# Designing an antibody against a DUF4189 domain-containing protein

Target, from Pseudomonadota: MRESRYGAVAVYFTNGLWDSRKMFASVHGINSVQRARQMALQACNRKSGRTCKIYFDYGNQCASVVMGQSSQGLEGFPGLSTQRGQAALDAMQKCLAANAKGCEFVMQEECSLPIY

Starting antibody Fv, with heavy (H:) and light (L:) chains each numbered sequentially: VH: QVQLQQSDAELVKPGASVKISCKASGYNLIFSQIHWVKQKPEQGLEWIGYIDFFDDVTKYNEKFKGKATLTADKSSSTAYMQLNSLTSEDSAVYFCKMSSHGYWGQGTTLTVSS VL: DIVMTQSQKFMSTSLGNRVSVTCKASQNVRNRVAWFQQKPGQSPKTLIYSASNRASGVPDRFTGSGSGTDFTLTINNVQSEDLAEYFCQQAYSPPLTFGGGTKLEIK

In silico complex, binder last:
Amino acid sequence: MRESRYGAVAVYFTNGLWDSRKMFASVHGINSVQRARQMALQACNRKSGRTCKIYFDYGNQCASVVMGQSSQGLEGFPGLSTQRGQAALDAMQKCLAANAKGCEFVMQEECSLPIY
Amino acid sequence: QVQLQQSDAELVKPGASVKISCKASGYNLIFSQIHWVKQKPEQGLEWIGYIDFFDDVTKYNEKFKGKATLTADKSSSTAYMQLNSLTSEDSAVYFCKMSSHGYWGQGTTLTVSS
Amino acid sequence: DIVMTQSQKFMSTSLGNRVSVTCKASQNVRNRVAWFQQKPGQSPKTLIYSASNRASGVPDRFTGSGSGTDFTLTINNVQSEDLAEYFCQQAYSPPLTFGGGTKLEIK
């Protein structure tokens, strides 16, 4: 039987007019999306010493996040794929397509793929 | 593709209040500020303030403190600006925009007339 | 408040020419300047952010330059669709003030 696996990404973010502070924490391979969200928040809260919020959750996929500076300000570009290696590529391609500057990974690819 | 869709034009009486909405689509606003700008014919552009979607922190131009109240609903990706105690001086087109340099909404015309 | 001054309110040029729109800040704003284009009856559109970075979808003929107090938007090879008003804005210190605008006419 296919067993779903989930991940979640939490963030603390402050945005200044010309600078920003950001802290990410993530979990993957969790068997409940609710628990993945709780664990990600707890990890982010401990790491930052602040109150984090959920950025996103995902299921049965790999995920990665790139950030860059565009005309919209500081932007995050989540990449998602059912195939390993492709989420990181998707995230970076989105950042470059937006003509953002300084595209960098803030979350390396992690996978929450189903168990059979 | 990011789009900011504002609510329709308003015709209101002096002394009333109005709430203008700005809905973002195609974008997760957690890192975003929504800024509000007033434009009167022949008087240029005035920055009203912003709201930060992460923590609901607001910043106001002192000229608009007490006049404008900025709020956000993260679940609907919508920012709101309420304008209170309206007078004819408040008749203008109001824009929302993404962050300090980002995309602009289409504008909402407010007419305050007795 | 930081005053953003666009000394030319009106400019006229011919197709294919180069024009420069200037903006002067009353104090140092680093590179925290954006340029907007507003065509009649439309909302503004961001052309340049952080003084010199072109927004997505903006033609290469639009360039921004300057830092500190003096900023320039240059339009090379002016096209008929460039008929618009151009505004600068500083995003260094609240209130985030705009320039008075420069209307470009094309002969």

All structures and binding effects here are computational predictions, not measurements.

## Mutant 1

Problem: H:Phe54, in CDR-H2, lies against target Val11, Tyr12, Phe13 and Lys53, and its backbone hydrogen-bonds to that lysine. What does H:p.Phe54Tyr do?

Solution: Predicted binding is far weaker, and the starting design stays the running best. The mutant cannot be placed reliably, but this largely nonpolar patch may not accommodate an added hydroxyl.

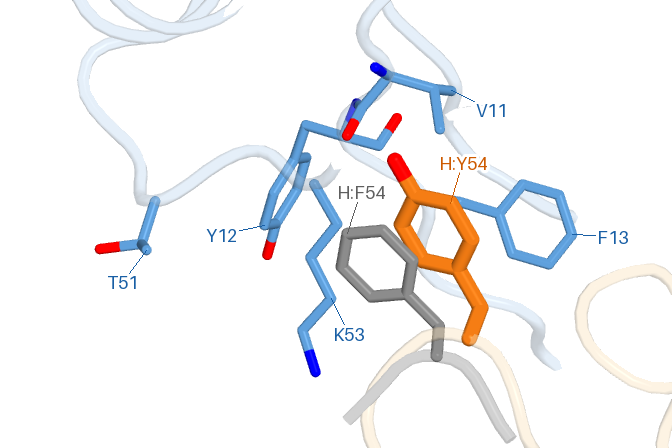
H:p.Phe54Tyr overlaid on the earlier pose by target Val11, Phe13 and Lys53, with old side chain gray, new orange and target blue. Each close-up shows one of several predicted models, with close polar atoms joined by dashes; a bond that most other predictions lack is treated as absent in the text.

## Mutant 2

Problem: H:Gly102, in CDR-H3, grazes target Ser71 and Gln72, while L:Ser93, in CDR-L3, grazes target Leu17. How does H:p.Gly102Ala + L:p.Ser93Arg fare?

Solution: The pair brings a large predicted loss and is dropped. No dependable binding arrangement emerges. Either larger side chain could crowd the interface, and their effects cannot be separated.

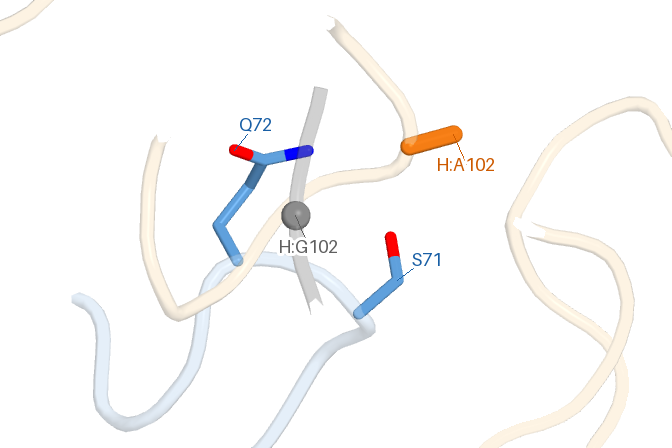
H:p.Gly102Ala overlaid on the earlier pose, beside target Ser71 and Gln72.

## Mutant 3

Problem: H:Asp52, in CDR-H2, only brushes target Asn15. What follows from removing its charge with H:p.Asp52Asn?

Solution: Computed binding goes down sharply, so the aspartate stays. The mutant's placement is uncertain, and so faint an original contact does not explain the loss.

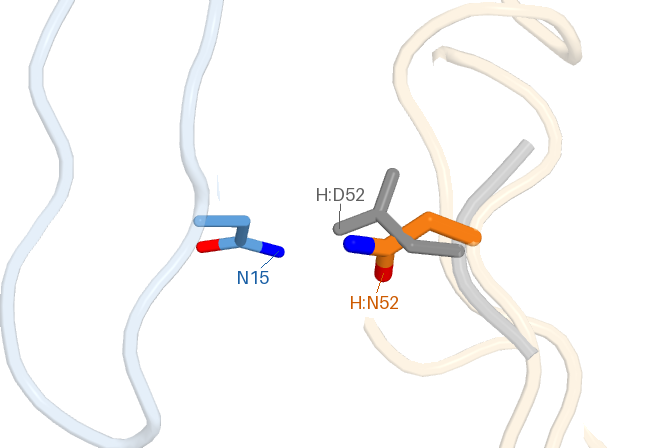
H:p.Asp52Asn overlaid on the earlier pose, near target Asn15.

## Mutant 4

Problem: H:Tyr27, in CDR-H1, rests against target Glu75. What is the effect of H:p.Tyr27Arg?

Solution: Predicted binding is stronger, making this the running best. The arginine keeps the packing and adds a salt bridge to target Glu75, so complementary charge is the likely reason. Elsewhere, H:His101 settles against target Ser71.

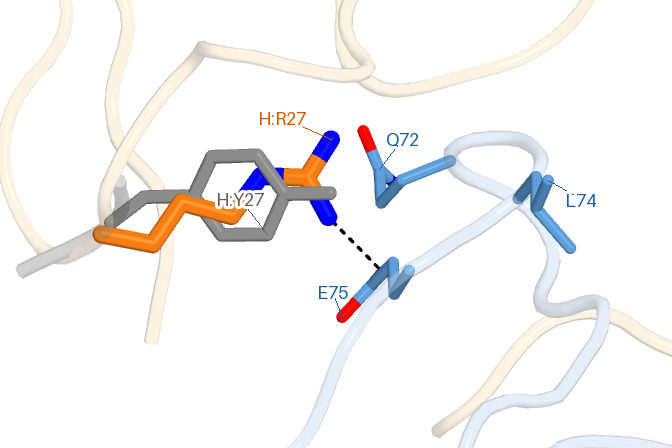
H:p.Tyr27Arg with target Gln72, Leu74 and Glu75.

## Mutant 5

Problem: H:Ile30, in CDR-H1, leans on target Tyr55, and L:Ser56, in CDR-L2, skims target Ser71. What comes of H:p.Ile30Leu + L:p.Ser56Thr?

Solution: Computed binding is about level, and mutant 4 remains the running best. The leucine reaches target Val11 as well as Tyr55, but H:Phe31 loses contact with target Gly76. The threonine only skims target Ser71, Ala98 and Asn99. Small gains and losses may cancel.

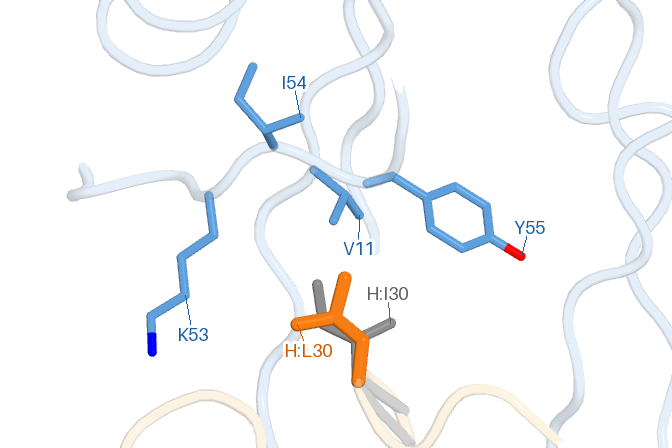
H:p.Ile30Leu among target Val11, Lys53, Ile54 and Tyr55.

## Mutant 6

Problem: H:Arg27 packs against target Glu75 and forms a salt bridge with it. How does H:p.Arg27Ile compare?

Solution: The swap is computed to be very unfavorable and is discarded. No trustworthy pose results. Isoleucine lacks both arginine's charge and the reach of arginine or tyrosine, so it probably makes a poor partner for the glutamate.

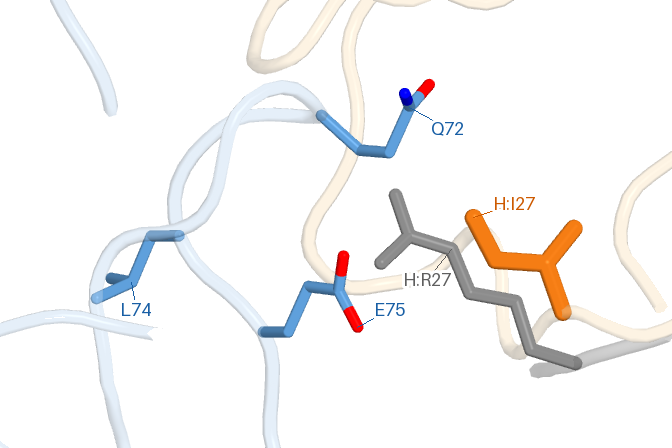
H:p.Arg27Ile overlaid on the earlier pose, by target Gln72, Leu74 and Glu75.

## Mutant 7

Problem: The ring of H:Phe54 sits against target Val11, Tyr12, Phe13 and Lys53. What happens with the aliphatic swap H:p.Phe54Ile?

Solution: Predicted binding is much weaker, with no clear docking position, and phenylalanine stays. Since tyrosine also fares badly, the site seems to need a flat, wholly nonpolar ring.

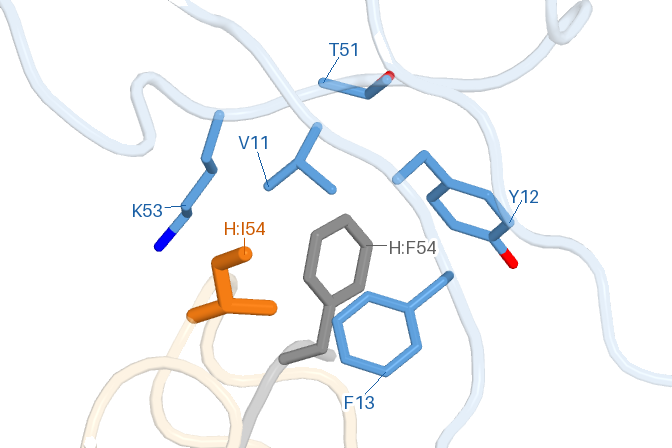
H:p.Phe54Ile with target Val11, Tyr12, Phe13 and Lys53.

## Mutant 8

Problem: The framework residue L:Tyr49 lies along target Ser70 and Ser71. What does L:p.Tyr49Arg change?

Solution: A large predicted loss leaves the running best unchanged. The mutant's pose is unreliable, but a flexible, charged side chain plausibly supports this uncharged stretch of loop less well than a broad ring.

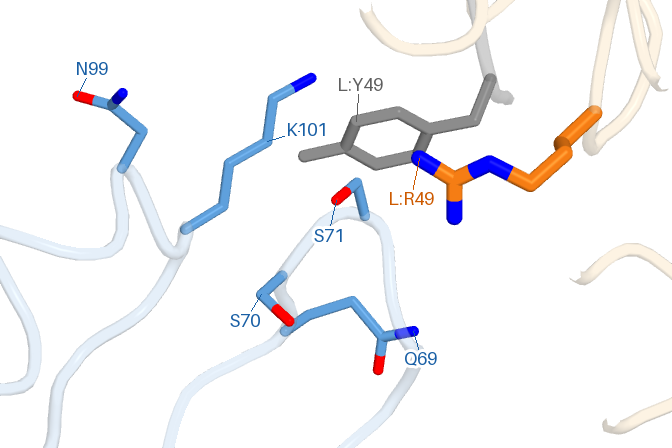
L:p.Tyr49Arg near target Gln69, Ser70, Ser71 and Lys101.

## Mutant 9

Problem: H:His101, in CDR-H3, presses against target Ser71. How does H:p.His101Ser affect the complex?

Solution: Computed binding goes up, and this mutant becomes the running best. The new serine hydrogen-bonds to the backbone of target Ser71. Its short side chain probably places a hydroxyl where the bulkier histidine offers only packing.

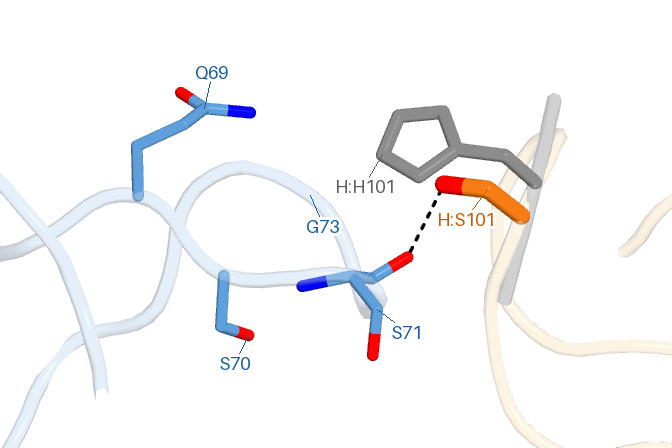
H:p.His101Ser beside target Ser70, Ser71 and Gly73.

## Mutant 10

Problem: H:Tyr103, in CDR-H3, packs against target Gln72 and hydrogen-bonds to it through its own backbone. What results from H:p.Tyr103Lys?

Solution: Predicted binding is essentially unchanged, and the swap is not kept. Lysine loses the packing but preserves the backbone bond, suggesting that the main chain matters more here than the ring.

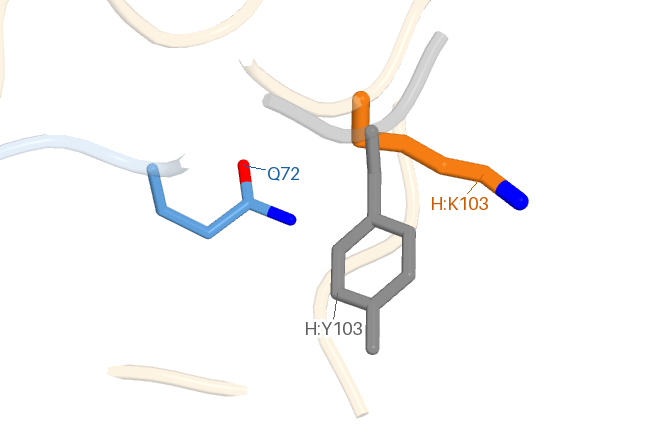
H:p.Tyr103Lys next to target Gln72.

## Mutant 11

Problem: H:Ser101 hydrogen-bonds to the backbone of target Ser71. What is the outcome of H:p.Ser101Asn?

Solution: The swap is computed to be unfavorable, so serine stays. Asparagine makes only a glancing contact with target Ser71, and the bond is gone. Like histidine, it is polar but apparently the wrong size or shape to make that bond.

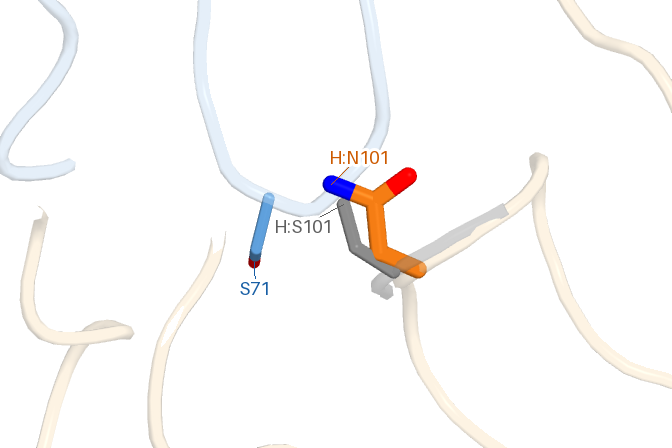
H:p.Ser101Asn next to target Ser71.

## Mutant 12

Problem: L:Arg32, in CDR-L1, lies against target Trp18 and hydrogen-bonds to the backbone of target Leu17 and Trp18. What does L:p.Arg32Ala do?

Solution: Computed binding goes down steeply, and mutant 9 remains the running best. Alanine makes no lasting contact with the target, presumably being too short to reach this loop and lacking side-chain hydrogen-bond donors.

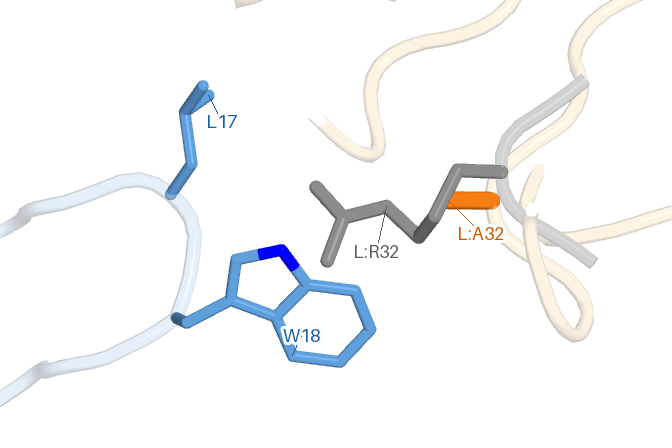
L:p.Arg32Ala with target Leu17 and Trp18.

## Mutant 13

Problem: H:Gln33, in CDR-H1, rests on target Asn15. How does H:p.Gln33Ser fare?

Solution: Predicted binding is weaker, and glutamine is retained. The serine hydrogen-bonds to target Asn15, and H:Asp52 gains a bond to that residue's backbone, but L:Arg32 no longer packs against target Trp18. The lost packing may outweigh the added bonds.

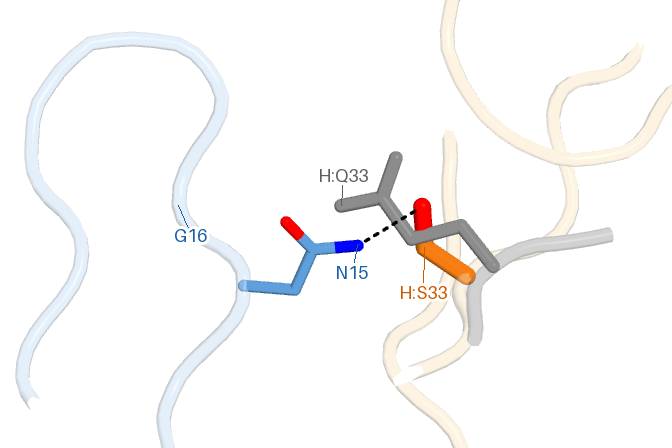
H:p.Gln33Ser beside target Asn15 and Gly16.

## Mutant 14

Problem: L:Arg32 packs against target Trp18 and bonds to the target backbone at Leu17 and Trp18. L:Pro94, in CDR-L3, sits against target Leu17. What follows from L:p.Arg32Ser + L:p.Pro94Leu?

Solution: The result is a large predicted loss, and neither swap is kept. Neither new residue holds a persistent contact. H:Tyr50 also comes away from target Leu17, and H:Ser99 from target Gln72. Given mutant 12, losing the arginine could be enough, but neither swap is tested alone.

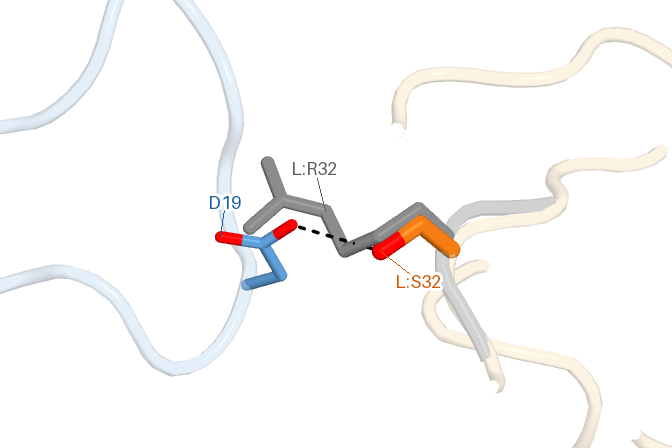
L:p.Arg32Ser near target Asp19, with the old binder overlaid on the new pose.

## Mutant 15

Problem: H:Ser100, in CDR-H3, has no consistent target contact, while L:Tyr92, in CDR-L3, hydrogen-bonds through its backbone to target Trp18. What comes of H:p.Ser100Thr + L:p.Tyr92Asp?

Solution: The pair gives a predicted gain and becomes the running best. The threonine just reaches target Leu17, and the aspartate only brushes target Trp18. The backbone bond to that tryptophan now comes from L:Ala91, while L:Arg32 loses its bond to target Leu17. A subtle repositioning may help, but the contacts do not clearly explain the gain, and neither swap can be credited alone.

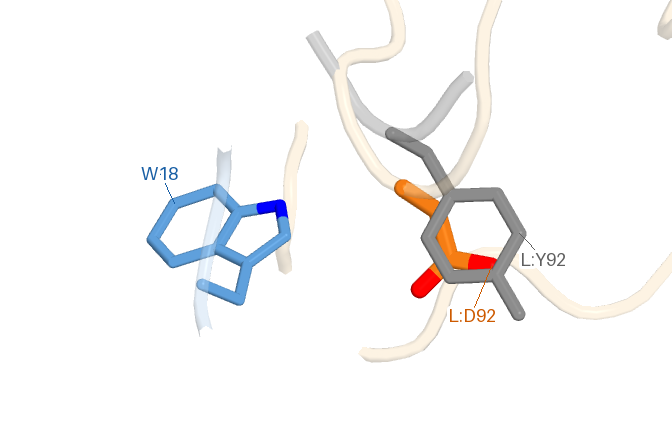
L:p.Tyr92Asp beside target Trp18.

## What the target wants

Mutant 15 is the overall best, carrying H:p.Tyr27Arg + H:p.Ser100Thr + H:p.His101Ser + L:p.Tyr92Asp. Its interface is confidently modelled, and its predicted binding is far stronger than the starting design's.

Final sequence: VH: QVQLQQSDAELVKPGASVKISCKASGRNLIFSQIHWVKQKPEQGLEWIGYIDFFDDVTKYNEKFKGKATLTADKSSSTAYMQLNSLTSEDSAVYFCKMSTSGYWGQGTTLTVSS VL: DIVMTQSQKFMSTSLGNRVSVTCKASQNVRNRVAWFQQKPGQSPKTLIYSASNRASGVPDRFTGSGSGTDFTLTINNVQSEDLAEYFCQQADSPPLTFGGGTKLEIK

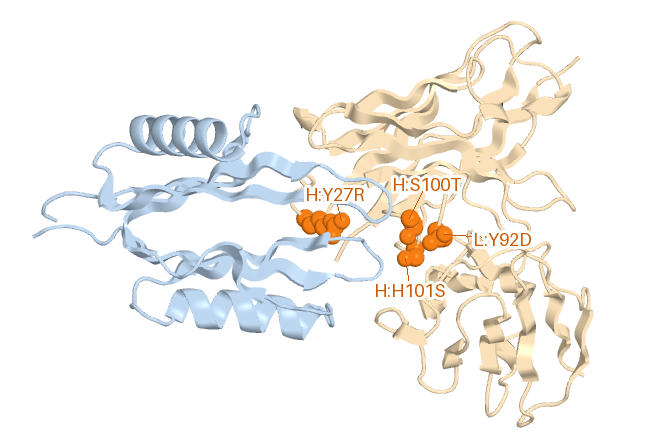
The final complex, with target pale blue, binder pale orange and side chains that differ from the start as orange spheres.

On the target's strands, the predictions favor nonpolar rings. H:Phe54 covers target Val11, Tyr12, Phe13 and Lys53. H:Phe31, though never swapped, spans target Val11, Phe13, Phe24, Tyr55, Met67 and Gly76. Nearby, target Glu75 is best matched by the long, positive H:Arg27.

Along the target loop from Ser70 to Gln72, they favor the ring of L:Tyr49 and the small hydroxyl side chain of H:Ser101. H:Gly102 and H:Tyr103 add backbone hydrogen bonds, and the latter position tolerates lysine.

On the target loop from Asn15 to Trp18, they favor the long side chains of L:Arg32 and H:Gln33, with H:Tyr50, L:Pro94 and L:Leu96 surrounding target Leu17. H:Thr100 and L:Asp92 are supported only as a pair.

The predictions argue against tyrosine or isoleucine at H:54, isoleucine at H:27, arginine at L:49, asparagine at H:52, larger polar residues at H:101, and short side chains at L:32 or H:33, even where such a swap adds hydrogen bonds.